# Mutating an antibody Fv against an Enterobacteriaceae transcriptional regulator

The target is a transcriptional regulator from Enterobacteriaceae, possibly one domain of it: MTKGNISERDFEILIKLSGIHSQKAILALKKYYVDGVIRKIACFDSNLSQSYFSIAARKFEFTLMLINELSARVYQ

The starting Fv, with heavy (HC) and light (LC) chains each numbered sequentially, is: VH: DVKLVESGGGLVKPGGSLKLSCAASGFTFSDYIMSWVRQTPEKRLEWVAIISQSGELKYYSDSVKGRFTISRDNAKNTLYLQMSSLKSEDTAMYYCTRQEFVGIFSIIFEYWGQGTSVTVSS VL: DIQMTQSPASLSASVGETVTITCRASGNSRSPVAWYQQKQGKSPQLLVYNTNKLADGVPSRFSGSGSGTQYSLKINSLQPEDFGSYYCQHERIRSPTFGGGTKLEIK

Predicted complex (target, then binder):
Amino acid sequence: MTKGNISERDFEILIKLSGIHSQKAILALKKYYVDGVIRKIACFDSNLSQSYFSIAARKFEFTLMLINELSARVYQ
Amino acid sequence: DVKLVESGGGLVKPGGSLKLSCAASGFTFSDYIMSWVRQTPEKRLEWVAIISQSGELKYYSDSVKGRFTISRDNAKNTLYLQMSSLKSEDTAMYYCTRQEFVGIFSIIFEYWGQGTSVTVSS
Amino acid sequence: DIQMTQSPASLSASVGETVTITCRASGNSRSPVAWYQQKQGKSPQLLVYNTNKLADGVPSRFSGSGSGTQYSLKINSLQPEDFGSYYCQHERIRSPTFGGGTKLEIK
Repeated sequence: MTKGNISERDFEILIKLSGIHSQKAILALKKYYVDGVIRKIACFDSNLSQSYFSIAARKFEFTLMLINELSARVYQ
Repeated sequence: DVKLVESGGGLVKPGGSLKLSCAASGFTFSDYIMSWVRQTPEKRLEWVAIISQSGELKYYSDSVKGRFTISRDNAKNTLYLQMSSLKSEDTAMYYCTRQEFVGIFSIIFEYWGQGTSVTVSS
Repeated sequence: DIQMTQSPASLSASVGETVTITCRASGNSRSPVAWYQQKQGKSPQLLVYNTNKLADGVPSRFSGSGSGTQYSLKINSLQPEDFGSYYCQHERIRSPTFGGGTKLEIK
């Protein structure tokens, strides 16, 4: 996903749905997806490894794919 | 630099099978949703299939569902398309693409390979 | 399914002219649209995403816009390298749909 493309309100909903609980991961993902901070800096500022960022980001984007599938079934 | 190189295209008879490969380099392959897009002889672009980062979620266009299987091997940085029960309508240039979310409901085809040609004819 | 009706199918213009290509989404879909450029013998390249945002490295003479279900790509002051084919794409994740394409040729 390109950075800085999600509103803060949508991000909060997606985090709740994704089951991501680590505050370091949530902060790094917010810096990236909402604030548009590049991944290396988002991780550094949040004390999160880039490998753990990849795990969290995949979990977050997996949630996005499931929401899009469910939405397509509801709004046919 | 992001590089996607397709291979495995060729001439095949209707009802036949073919497996396409796409070698990826220049990025962390397992971080990205990947897809196949084809371009018909009439120059129309058609989405074929999408696969999630882990390979757990796979989606197909209605025109290929049940006949094609997308897969990936993240250890080999390779995307695959297994095609079966091929029809003349499947004749196209097949592109490997790296996808990006650009919104919670929006996805684009950011990087494209050079394509591999598939011809299905008697 | 969303159908993307792209027009014109073919367009001739001179260097320095301004051209506009349009796409219309079927129904009441208001999803964002991407635009791609394909030069002869090459694969498509992203130009515009999210209706009006330029991809990295794309000159500012390109711009995208949308109103309702109608979307436009505008190319100001055409350059020789701008000739080729252009495609719009409805950005829907599970069922992205492309327009039929516009071939932009030198007059």

All the structures and binding effects here are computed predictions, not measurements.

1. Do HC F101L and LC I93Q together leave predicted binding intact? No, it falls far below that of the parent, the best design so far. HC F101 in CDR-H3 rests against target E61 and L64, and LC I93 in CDR-L3 against target N68. The variant has no reliable pose. Losing the ring or making a nonpolar contact polar could each be responsible.

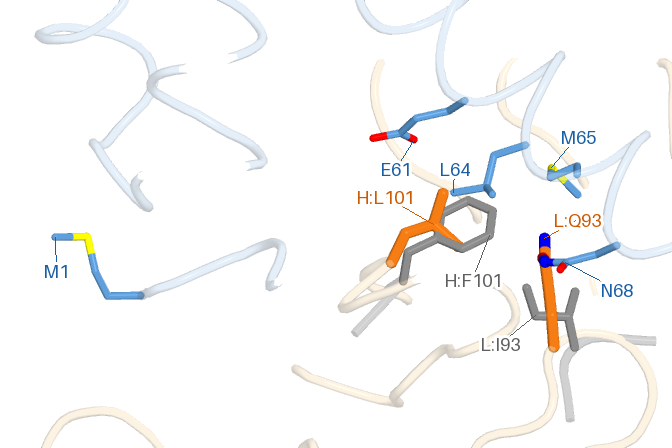
HC F101L and LC I93Q near target E61, L64, M65 and N68, with old side chains gray, new ones orange and target residues blue. Throughout, dashed lines are the polar contacts of just the one model drawn; some don't hold up in repeat predictions, and the text doesn't count them.

2. Would you agree that HC Y59L with HC F105L makes a better predicted binder than the parent? No, it is predicted to bind worse. HC Y59 in CDR-H2 touches target M65 and hydrogen-bonds to E69, while HC F105 in CDR-H3 lies against target I67 and N68. Leucine cannot make that hydrogen bond, but the pose is uncertain and neither mutation can be singled out.

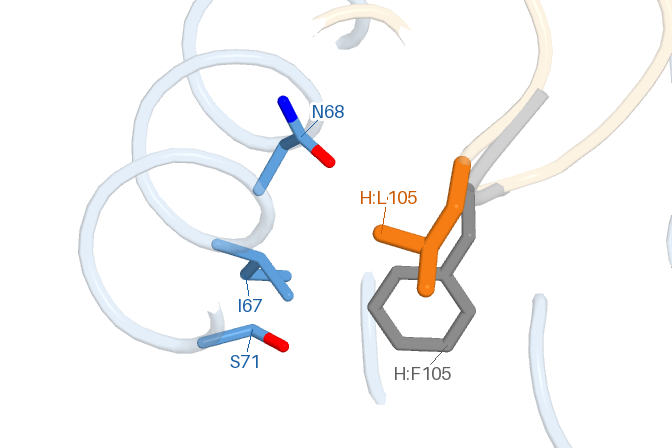
HC F105L beside target I67, N68 and S71.

3. Is it true that HC L57N would outperform the parent in the model? No, it is predicted to underperform badly. HC L57 in CDR-H2 nestles against target F62, M65 and L66, a hydrophobic patch on a helix. The variant cannot be placed with confidence, but a polar amide is probably a poor match for these three nonpolar side chains.

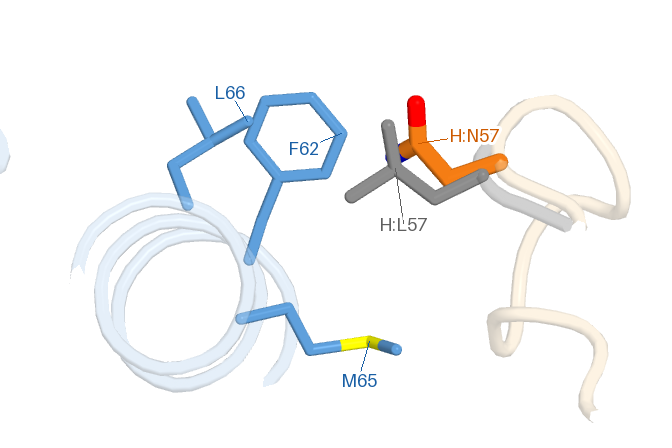
HC L57N, laid onto the parent's pose, with target F62, M65 and L66.

4. How do HC V102L and HC I104M affect predicted binding? Very unfavourably. In CDR-H3, HC V102 only grazes target N5, whereas HC I104 sits among target I6, D10, L14 and L64 and hydrogen-bonds through its backbone to N68. Both replacements are longer and may fit less well, though no trustworthy pose emerges to show it.

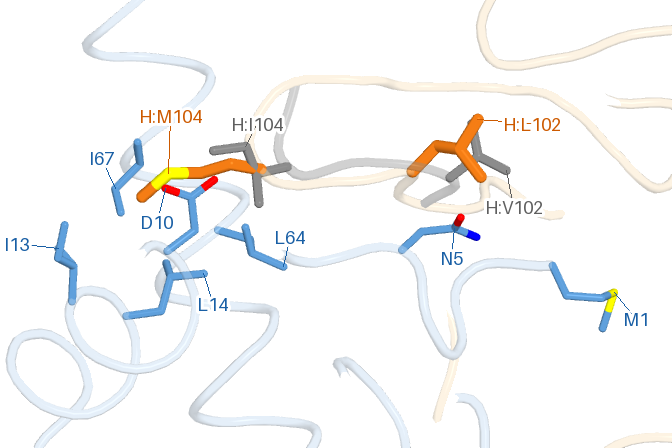
HC I104M and HC V102L among target M1, N5, D10, I13, L14, L64 and I67.

5. With HC F101Y and LC R92Y, is the binder expected to become less sticky toward the target? Yes, much less. The first mutation adds a hydroxyl to the ring lying against target E61 and L64. The second removes a CDR-L3 charge that merely brushes target S71. The resulting pose is unreliable, so the cause stays open.

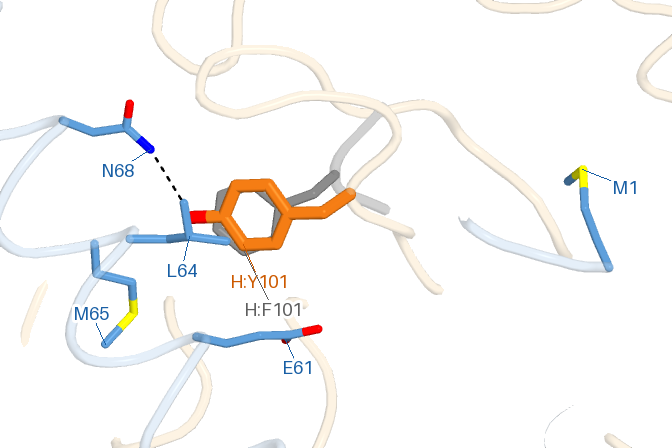
HC F101Y with target M1, E61, L64, M65 and N68.

6. Does HC F105R leave predicted binding intact? Yes, it improves it, and the variant becomes the parent. The phenylalanine lies against target I67 and N68, while the arginine only skims N68. These contacts do not explain the gain, but they suggest that the position needs no aromatic ring.

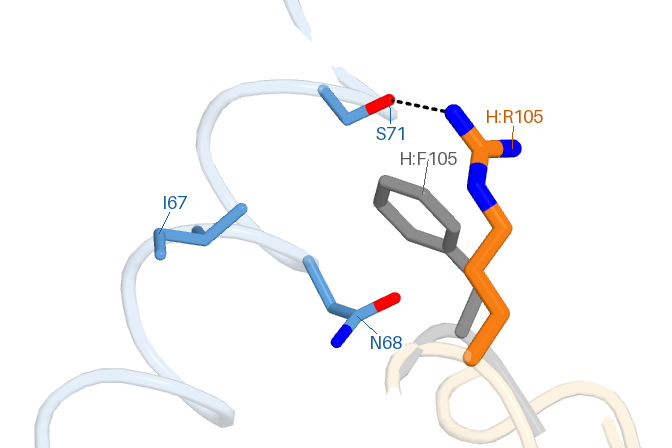
HC F105R next to target I67, N68 and S71.

7. Would you agree that HC F101Y with LC Y49F is a better predicted binder than the parent? No, it is predicted to be far worse, with no dependable pose. HC F101 now touches target E61, L64 and M65, and its backbone hydrogen-bonds to K3. LC Y49, a framework residue, touches target M1 and hydrogen-bonds to the T2 backbone, which the phenylalanine side chain cannot do. Tyrosine at HC 101 is suspect after two large losses, but has a partner mutation in both.

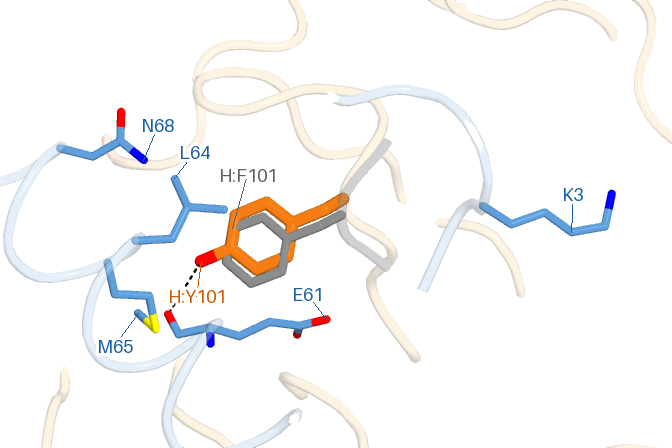
HC F101Y with target K3, E61, L64, M65 and N68.

8. Is it true that HC Q99L with HC F101W would outperform the parent in the model? Yes, it is predicted to, and both mutations carry forward. HC W101 keeps the contacts with target E61, L64 and M65 and adds a hydrogen bond to E61, as an indole NH can. HC 99, also in CDR-H3, makes no lasting target contact before or after. Elsewhere, HC Y59 gains a hydrogen bond to the target M65 backbone, LC I93 reaches M65, and HC D31 settles against target S54. Tryptophan is the likelier contributor, though leucine could help shape the loop.

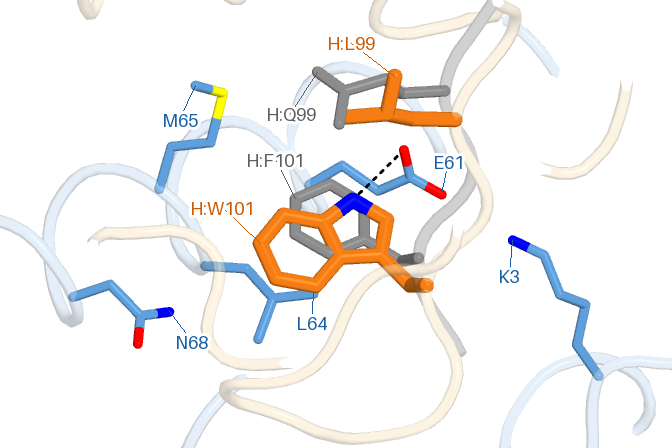
HC F101W and HC Q99L with target K3, E61, L64, M65 and N68.

9. How do HC S30D and HC E110D affect predicted binding? Favourably, and both join the parent. HC 30 in CDR-H1 only brushes target R58 as either residue. The shorter HC D110 in CDR-H3 draws back from target M1, and HC D31 loses its packing against target S54. The contacts do not account for the gain, although extra negative charge near R58 may help.

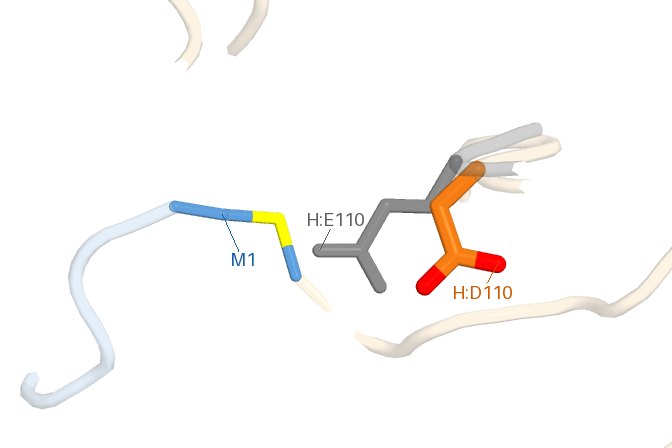
HC E110D beside target M1.

10. With HC W101L and HC R105F, is the binder expected to become less sticky? Yes, much less, so the parent stays. HC L101 still touches target E61 and keeps a backbone hydrogen bond to K3, but loses L64, M65 and the hydrogen bond to E61. HC F105 regains target I67, yet reverses the gain of step 6. Leucine may be too small at HC 101, which also fits step 1.

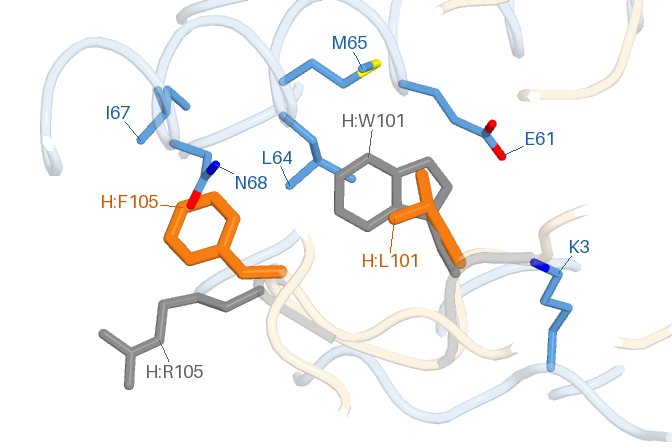
HC W101L and HC R105F with target K3, E61, L64, M65, I67 and N68.

11. Do HC D31N and LC I93N leave predicted binding intact? No, they impair it severely. HC D31 in CDR-H1 forms salt bridges with target R39 and R58. Neutral asparagine hydrogen-bonds to target S54 and R58 but forms neither bridge, although HC D30 picks up the one to R58. LC N93 loses the isoleucine's contacts with target M65 and N68, and HC W101 loses its hydrogen bond to target E61. Both mutations plausibly contribute.

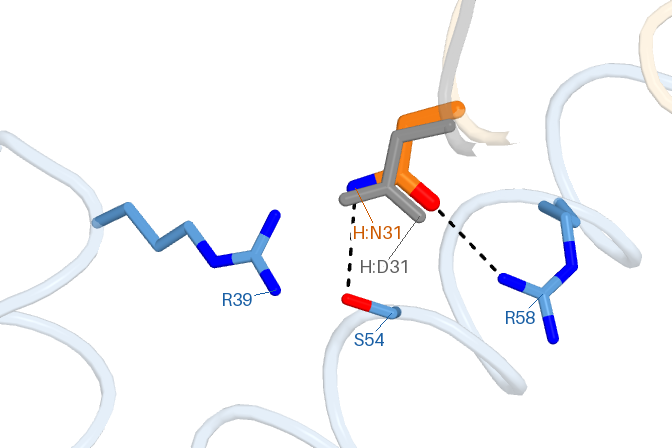
HC D31N facing target R39, S54 and R58.

12. Would you agree that LC Y49L is a better predicted binder than the parent? No, it is predicted to bind worse. Leucine hardly reaches target M1 and loses the tyrosine's hydrogen bond to the T2 backbone. LC K53 also lets go of target N5, though HC V102 gains a backbone hydrogen bond there. Tyrosine's ring and hydroxyl appear to help hold the target's N-terminal loop, consistent with step 7.

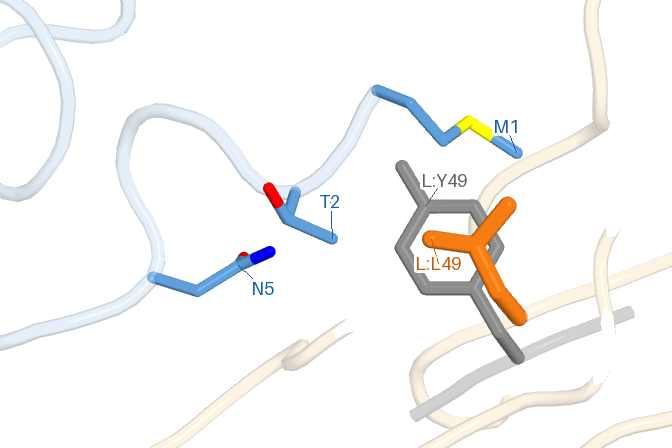
LC Y49L with target M1, T2 and N5.

13. Is it true that HC I33F with LC N50D would outperform the parent in the model? No, it is predicted to underperform. HC F33 in CDR-H1 adds target E61 to the isoleucine's M65 contact. However, HC S52 and HC Y59 lose interactions with M65, and HC W101 loses its hydrogen bond to E61, which suggests crowding. In CDR-L2, LC D50 gives up the asparagine's hydrogen bond to target N5, another possible cost.

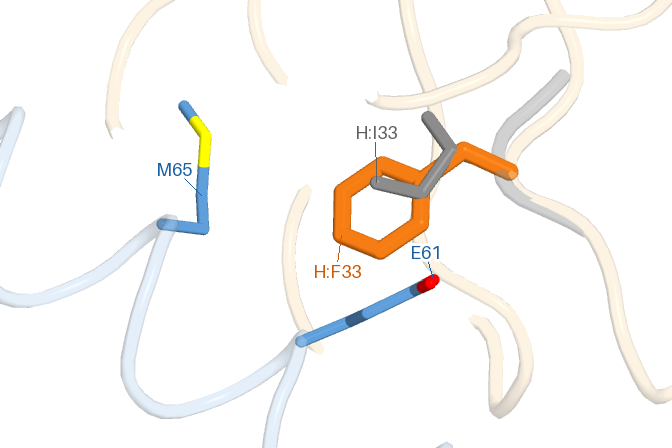
HC I33F against target E61 and M65.

14. How do HC E56L and LC R94W affect predicted binding? Unfavourably. HC 56 in CDR-H2 touches target F62 either way. In CDR-L3, LC R94 meets only target N68, whereas tryptophan spreads over M65, N68, E69 and A72 and hydrogen-bonds to the N68 backbone. HC Y59 shifts its hydrogen bond from the target M65 backbone to E69. The broader contact does not explain the loss; removing two charged residues may matter.

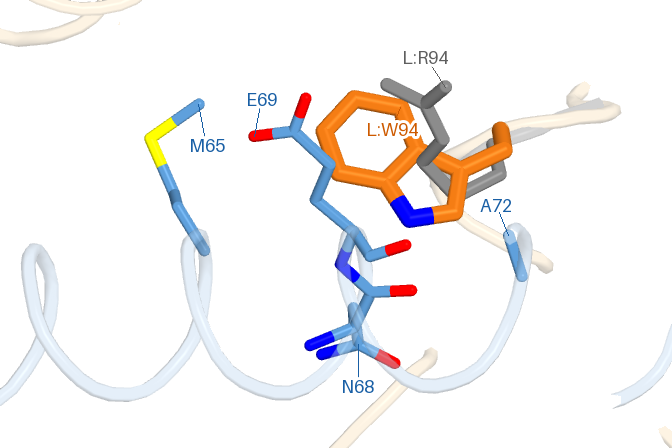
LC R94W with target M65, N68, E69 and A72.

15. With HC D31F and HC E56D, is the binder expected to become less sticky? Yes, and the parent again stays. HC F31 lies against target R39, F53, S54 and A57, but sacrifices both salt bridges and the hydrogen bond to S54. The shorter HC D56 scarcely reaches target F62. As in step 11, the lost charge at HC 31 is a plausible cause, though not an isolated one.

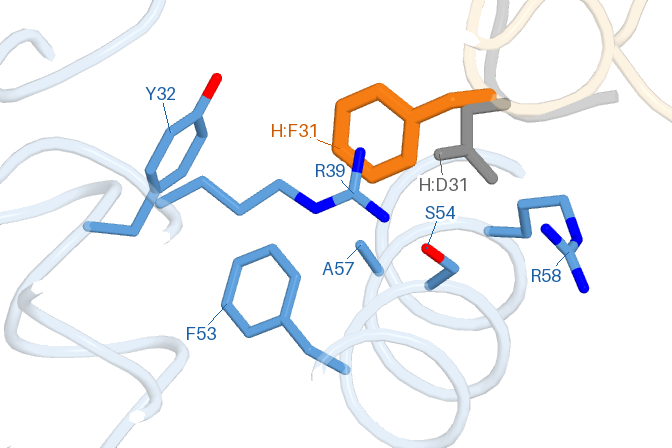
HC D31F among target Y32, R39, F53, S54, A57 and R58.

The best design comes from step 9 and carries HC S30D, Q99L, F101W, F105R and E110D, with the LC unchanged. It has a confidently modelled interface and is predicted to bind far better than the start.

Its sequence is: VH: DVKLVESGGGLVKPGGSLKLSCAASGFTFDDYIMSWVRQTPEKRLEWVAIISQSGELKYYSDSVKGRFTISRDNAKNTLYLQMSSLKSEDTAMYYCTRLEWVGIRSIIFDYWGQGTSVTVSS VL: DIQMTQSPASLSASVGETVTITCRASGNSRSPVAWYQQKQGKSPQLLVYNTNKLADGVPSRFSGSGSGTQYSLKINSLQPEDFGSYYCQHERIRSPTFGGGTKLEIK

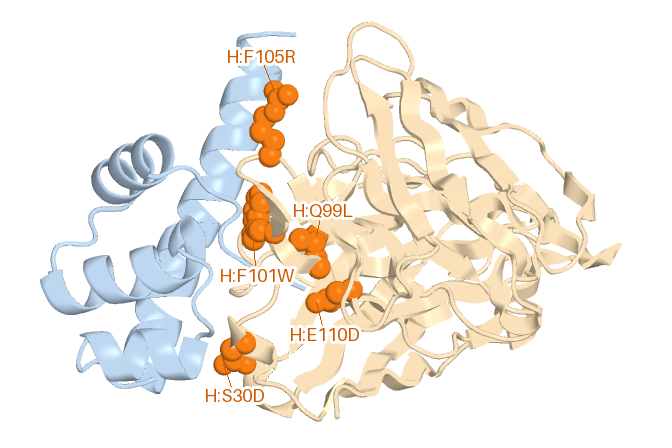
The final complex, with the target pale blue, the binder pale orange and side chains that differ from the start as orange spheres.

What does this target want from a binder? The predictions favor nonpolar cover for its helical patch around F62, L64, M65 and L66, supplied by HC L57, HC I33, HC I104 and LC I93. They favor tryptophan at HC 101, which both covers that surface and hydrogen-bonds to target E61, with HC Q53 and HC Y59 adding hydrogen bonds nearby. Target R39 and R58 suit an acidic HC D31, and arginine is preferred to phenylalanine at HC 105, beside target N68. The target's N-terminal loop is held by LC Y49, hydrogen bonds from LC N50 and LC K53 to target N5, and a salt bridge from HC E100 to target K3.

The clearest mutations to avoid are HC L57N and LC Y49L, each predicted to weaken binding on its own. Paired mutations also argue, less directly, against leucine or tyrosine at HC 101, an uncharged HC 31, a polar LC 93, and larger side chains at HC 33 or LC 94, even where these touch more of the target.